Q: The target is an alpha/beta hydrolase from candidate phyla bacteria: MKSIIIIHGIGGYAGIHWQGWLADELEKLDYNVLMPEMPEADNPDRSEWLSTIKNLLKNVELKDLIIVGHSLGVTTALDFIEQSDQRINGLVSVSGFAEDYGAELNGEFLKQKNLDFKKIRDNLSWLQYYMEMTIPMLPKKP

The starting binder is an antibody Fv: VH: QVQLQESGPGLVAPSQSLSITCTVSGFSLTDFKLNWVRQPPGKGLEWLGMISRSGTEYYNSALKSRLSISKDNSKSQVFLKMNSLHTDDTARYYCARGISADGNYWGQGTTVTVSS VL: DIVLTQSPASLSASVGETVTITCRASGNVGLKVAWYQQKQGKSPQLLVYYIDFLADGVPSRFSGSGSGTQYSLKINSLQPDDFGSYYCQHLRRPGTFGGGTKLEIK

Co-folded model of the target and the binder:
Amino acid sequence: MKSIIIIHGIGGYAGIHWQGWLADELEKLDYNVLMPEMPEADNPDRSEWLSTIKNLLKNVELKDLIIVGHSLGVTTALDFIEQSDQRINGLVSVSGFAEDYGAELNGEFLKQKNLDFKKIRDNLSWLQYYMEMTIPMLPKKP
Amino acid sequence: QVQLQESGPGLVAPSQSLSITCTVSGFSLTDFKLNWVRQPPGKGLEWLGMISRSGTEYYNSALKSRLSISKDNSKSQVFLKMNSLHTDDTARYYCARGISADGNYWGQGTTVTVSS
Amino acid sequence: DIVLTQSPASLSASVGETVTITCRASGNVGLKVAWYQQKQGKSPQLLVYYIDFLADGVPSRFSGSGSGTQYSLKINSLQPDDFGSYYCQHLRRPGTFGGGTKLEIK
């Protein structure tokens, strides 16, 4: 079964912006789409977000899993991939940072713990990066 | 406040059609899926179908030939139509928003009786 | 076409007991398993989604579990307010309900 998890960012909710549209389109293509509600989205805790993803994905075949992260959701995805004993199929990063690009909230997360990008690369088959403005579907109004 | 309210005909004759409207407030139909569920008296829940955020329709395969779901995002309304009614279509009909972390929301339901 | 077979159909238990309700899927439901409680004359209320995620406001004495085709709802320390009907649902297209379990407190 091909699963796709979509992880929203800080201040978000499951299906926010383009994510609901993307989920609907992927479901038409018979993907199993997962969109968890991340805890305390307005005041996130990096370890709590990681635990949420670990719990949800414990029964998912990771080699077939595609992770789609938005903003802080990308940081959570990178944490998960780094700590995984198994290889994940792919990661789509939407407006996320693997390093500090000056985004205030993502920067604070990254400063709390350095990521081992060699291990992350070894745990992924592919990675795609997008800025939010390059996605075909525009985000919903504020 | 998230609210859903069903409005239906109450009493309908066999072989006729049923139309029920779900009016929602507190959220946009472009952001959430909407489900239709019925419950015959004294019996369990039966999922009828769903309309996605983008308007894609999914139906219970046993009832698909008689069901139609549509919506009007600008009016915050979702519509259920069922043709060729039988007396065993008598049930309480619910609309329900898709599941999210803050729970899921159901209307109070509307009772439809199919009787001559 | 995924069918949920829920058991038992009815169950009697005393306050303070632990009960378990099971739900078997005829196919892969993609982690999309939910559990609902319905009191007489009321709309269903969500208890659990994604197998074991507790919905907001649901007491921690409720818990979900399962994998593959077997899923369970467990109610620890049964309270008088817990009687009613319970349903499992899968949300892998199309979304269907199990047949339900009527929980009666002795």

Where do they meet?

A: All structures and binding outcomes here are predictions, with no measurements behind them. H: and L: mark the heavy and light chains, each numbered sequentially; unprefixed residues are the target's. CDR-H2 lies against the helix carrying Asp24, Glu27 and Lys28. The light chain covers the strand from Asn32 to Leu34 and the helix from Thr52 to Lys58. Each trial edits the template, meaning the best design so far.

Q: Does H:p.Ser28Pro + H:p.Arg53Tyr strengthen or weaken the complex?

A: It is predicted to strengthen it, and becomes the template. In CDR-H2, H:Tyr53 gives up arginine's salt bridge to Asp24, keeps the backbone hydrogen bond and extends its packing to Met35. In CDR-H1, H:Pro28 only grazes Tyr13, but H:Asp31 and H:Phe32 now engage that residue. H:Thr56 loses its hydrogen bond to Lys28. Broader packing may explain the gain, though neither edit is isolated.

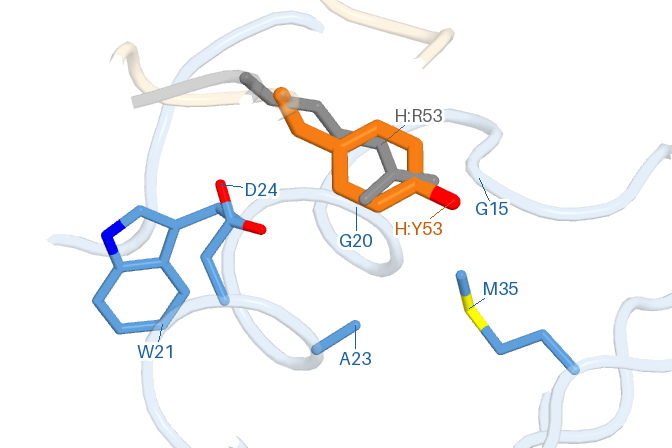
H:p.Arg53Tyr near Gly20, Asp24 and Met35, with the old side chain gray, the new one orange and target residues blue. These views use one predicted model apiece and draw its polar contacts as dashes; the text goes by what most predictions agree on, which may be fewer bonds.

Q: Is H:p.Asp102Arg an improvement or a regression?

A: A predicted improvement, and it is carried forward. This CDR-H3 aspartate had no steady contact, whereas arginine packs against Glu37 and forms a backbone hydrogen bond with it. A long, positive side chain plausibly suits that acidic neighbour better.

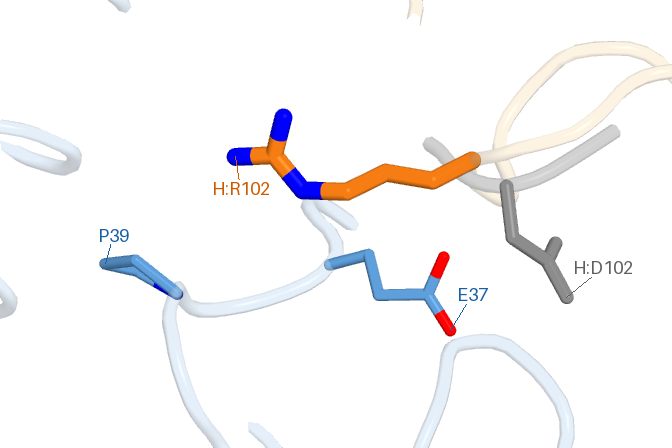
H:p.Asp102Arg with Glu37 and Pro39.

Q: Better, worse or a tie: H:p.Asp31Lys + H:p.Ser52Ala + L:p.Gly30Met + L:p.Arg92Gly?

A: Far worse, by prediction. H:Lys31 loses aspartate's hydrogen bond and packing at Tyr13, and H:Ala52 lacks the hydroxyl that bonded to Asp24. L:Gly92 no longer reaches Met1, although L:Met30 packs there. L:Arg93 also loses its salt bridge to Asp30. The missing polar contacts are likely contributors, but the blame cannot be divided.

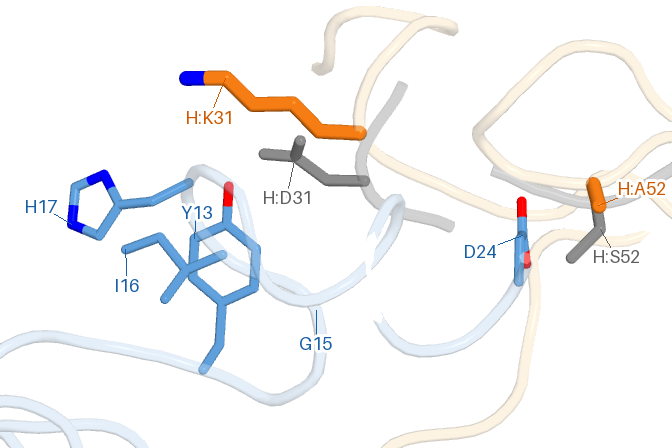
H:p.Asp31Lys + H:p.Ser52Ala with Tyr13, Gly15 and Asp24.

Q: Is H:p.Asp31Thr + H:p.Tyr53Arg a gain or a loss?

A: A loss in modelled binding. H:Arg53 restores the Asp24 salt bridge but gives up packing on Gly15 and Met35. H:Thr31 makes no steady contact, and H:Phe32 leaves Tyr13 too. The salt bridge apparently cannot make up for these losses together.

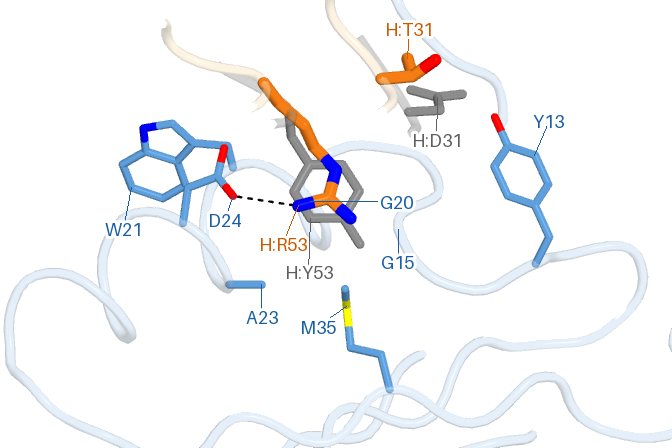
H:p.Asp31Thr + H:p.Tyr53Arg with Tyr13, Gly15, Asp24 and Met35.

Q: What's the likely effect of L:p.Asp52Asn?

A: No real change is expected, so the template stays. In CDR-L2, the neutral amide keeps the hydrogen bond to Asn55 and drops the salt bridge to Lys58, suggesting that this charge pair adds little.

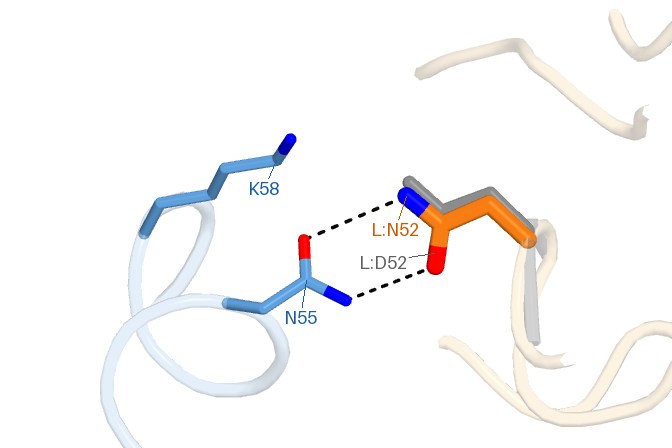
L:p.Asp52Asn with Asn55 and Lys58.

Q: Does H:p.Thr56Ile + H:p.Ile99Gln + H:p.Ser100Val + L:p.Arg93Lys make a weaker binder?

A: A stronger one, as predicted, and it becomes the template. H:Ile56 packs on Asp24 as well as Lys28, and H:Ser54 gains packing on Asp24. In CDR-H3, H:Gln99 has no steady contact, like its predecessor, and H:Val100 merely brushes Met35. L:Lys93 keeps the hydrogen bond to Glu27's backbone but loses the packing there and the Asp30 salt bridge. A snugger fit on the helix may be responsible, though no edit can be singled out.

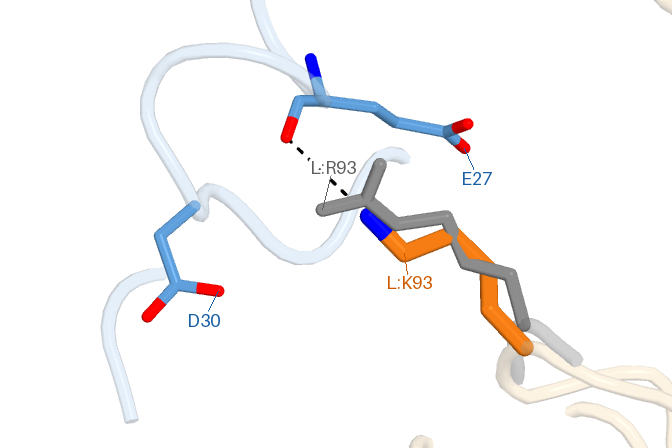
L:p.Arg93Lys with Glu27 and Asp30.

Q: On this template, does L:p.Asp52Asn strengthen or weaken the complex?

A: It is predicted to do neither, and is not kept. Again the Asn55 hydrogen bond survives, and the Lys58 salt bridge goes at no evident cost.

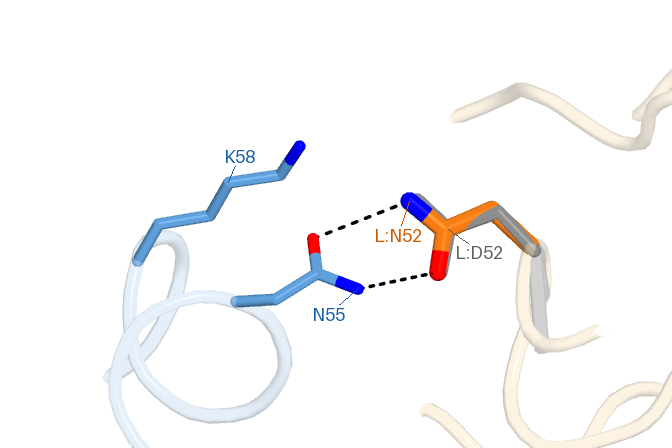
L:p.Asp52Asn beside Asn55 and Lys58.

Q: Is L:p.Gly30Tyr + L:p.Tyr50Gly an improvement or a regression?

A: A large predicted regression, with no reliable pose from which to read new contacts. In the template, L:Tyr50 packs on Leu34, Met35 and Leu56 and hydrogen-bonds to Met35's backbone. Glycine would leave that hydrophobic patch uncovered. A bulky ring at L:30 might also crowd Asn32, so the cause remains uncertain.

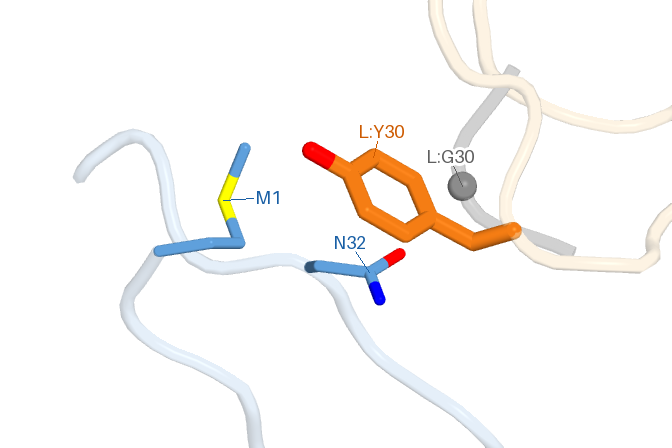
L:p.Gly30Tyr with Met1 and Asn32.

Q: How would you tag L:p.Phe53Met: better, worse or tie?

A: A computed tie, leaving the template unchanged. The CDR-L2 phenylalanine packs on Thr52, Asn55 and Leu56, which methionine touches only lightly. Close aromatic packing seems dispensable here, at least with another hydrophobic residue in its place.

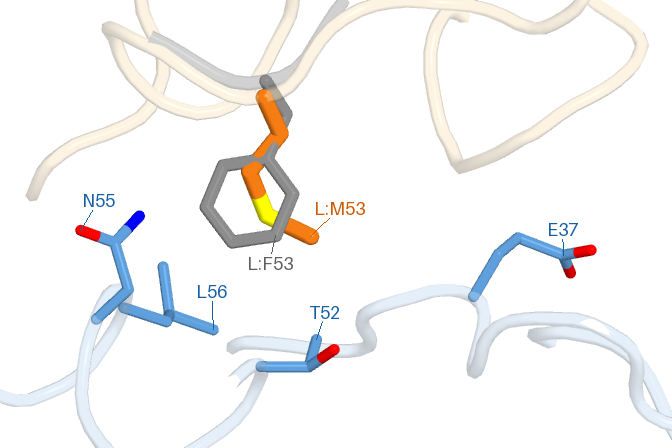
L:p.Phe53Met with Thr52, Asn55 and Leu56.

Q: Is L:p.Arg92Asp a gain or a loss for binding?

A: The prediction is a loss. The CDR-L3 arginine only skims Met1 and Asn32, but aspartate puts a negative charge near Glu27. Repulsion probably matters more than the lost contact, and new packing of H:Arg102 on Pro39 does not compensate.

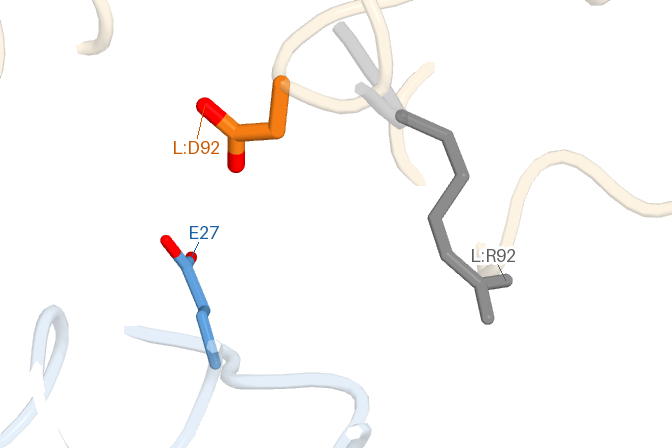
L:p.Arg92Asp near Glu27, with the old binder laid onto the new pose.

Q: What's the likely effect of H:p.Phe32Tyr + H:p.Ser52Pro + L:p.Tyr50Phe + L:p.Asp52Leu?

A: A large loss in predicted binding, and the complex cannot be placed with confidence. The new side chains cannot supply the hydrogen bonds from H:Ser52 to Asp24, L:Tyr50 to Met35 or L:Asp52 to Asn55. Proline may also distort CDR-H2, and H:Tyr32 could alter packing on Tyr13. Which matters most is unresolved.

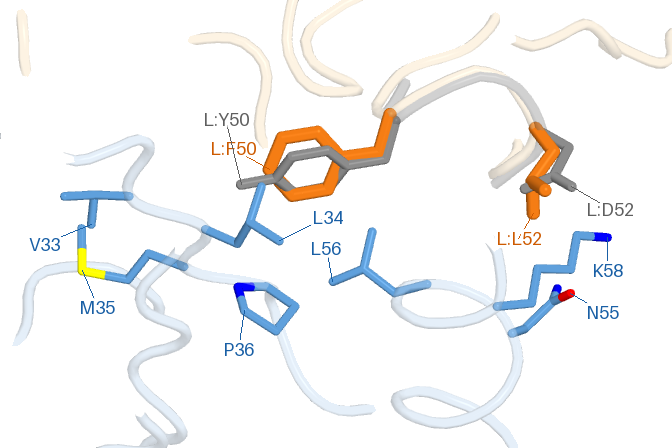
L:p.Tyr50Phe + L:p.Asp52Leu with Leu34, Met35, Asn55 and Lys58.

Q: Does H:p.Pro28Leu + H:p.Phe32Leu + H:p.Ser52Lys + L:p.Leu31Ile make a weaker binder?

A: Yes, much weaker in the model. Neither new leucine holds Tyr13, although H:Phe27 now packs there. H:Lys52 trades the Asp24 hydrogen bond for packing and a salt bridge to Glu27. L:Ile31 adds Leu56 to its Leu34 contact, while L:Gly30 loses its bond to Asn32 and L:Tyr50 its packing on Met35. The new contacts apparently fail to offset changes spread across both chains.

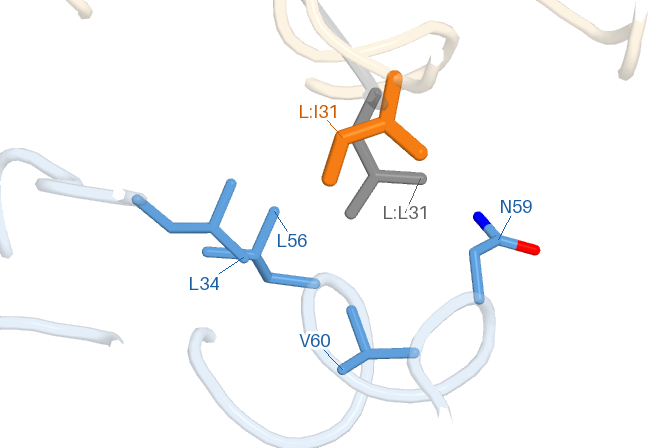
L:p.Leu31Ile with Leu34, Leu56 and Val60.

Q: Does H:p.Tyr53Ser strengthen or weaken the complex?

A: It weakens the modelled complex. Serine still hydrogen-bonds to Asp24 but loses the ring's packing on Gly20 and Asp24, and a new salt bridge from H:Arg102 to Glu37 does not rescue it. Glycine leaves a helix surface open, which a broad ring probably covers well.

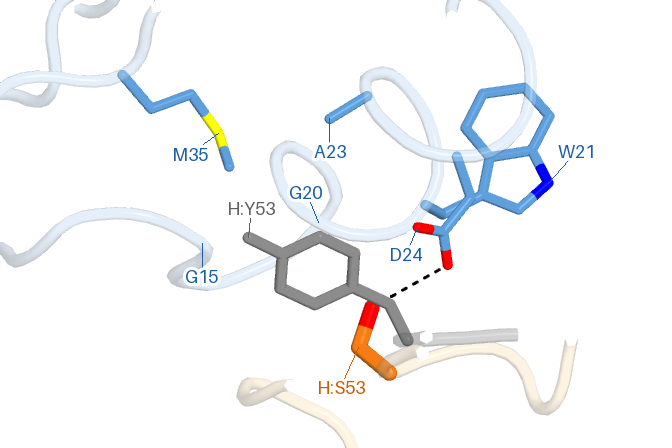
H:p.Tyr53Ser with Gly20, Asp24 and Met35.

Q: Is L:p.Gly30Leu + L:p.Asp52Asn an improvement or a regression?

A: Neither; it is computed to be on par and is not adopted. In CDR-L1, L:Leu30 exchanges the backbone hydrogen bond to Asn32 for packing on Met1 and Asn32. L:Asn28 leaves Met1, L:Lys93 loses its bond to Glu27, and L:Asn52 again keeps only Asn55. The changes seem to balance, so L:30 can accept some bulk.

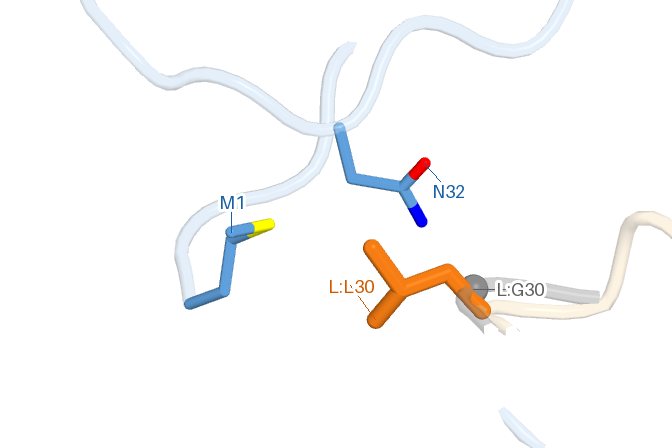
L:p.Gly30Leu with Met1 and Asn32.

Q: Which design is best overall?

A: The template carrying H:p.Ser28Pro + H:p.Arg53Tyr + H:p.Thr56Ile + H:p.Ile99Gln + H:p.Ser100Val + H:p.Asp102Arg + L:p.Arg93Lys. It has a confidently modelled interface and is predicted to bind far better than the start.

Its sequence is: VH: QVQLQESGPGLVAPSQSLSITCTVSGFPLTDFKLNWVRQPPGKGLEWLGMISYSGIEYYNSALKSRLSISKDNSKSQVFLKMNSLHTDDTARYYCARGQVARGNYWGQGTTVTVSS VL: DIVLTQSPASLSASVGETVTITCRASGNVGLKVAWYQQKQGKSPQLLVYYIDFLADGVPSRFSGSGSGTQYSLKINSLQPDDFGSYYCQHLRKPGTFGGGTKLEIK

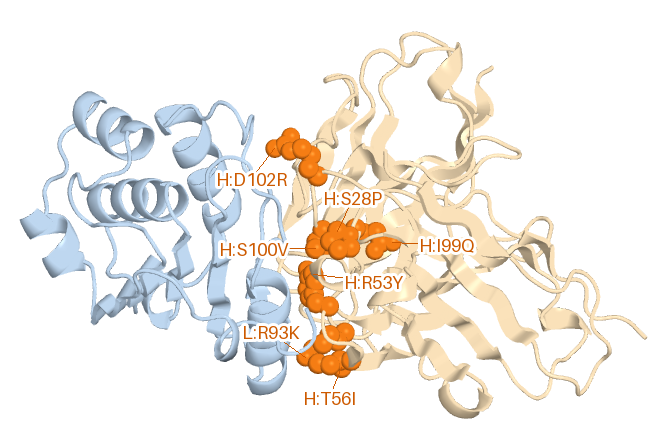
The final complex, with the target pale blue, the binder pale orange and side chains that differ from the start as orange spheres.

Q: What does this target want from a binder?

A: The predictions favor an aromatic ring at H:53 against Gly20 and Asp24, and arginine at H:102 beside Glu37. Single edits support both. They disfavor shrinking H:53 to serine or placing an acid at L:92, near Glu27, which already pairs with H:Lys33 and L:Lys32.

On evidence from combined edits only, they favor H:Asp31 and H:Phe32 at Tyr13, a small hydrogen-bonding serine at H:52, hydrophobic isoleucine at H:56, and L:Tyr50, with both ring and hydroxyl, over Leu34, Met35 and Leu56. Every variant replacing H:Ser52 or L:Tyr50 fares far worse, though always alongside other changes.

There is more freedom at L:52, which takes aspartate or asparagine, at L:53, which takes phenylalanine or methionine, and at L:30, which tolerates leucine. Overall, the predictions favor close packing with the hydrogen bonds preserved, and avoiding designs that give these up for a salt bridge.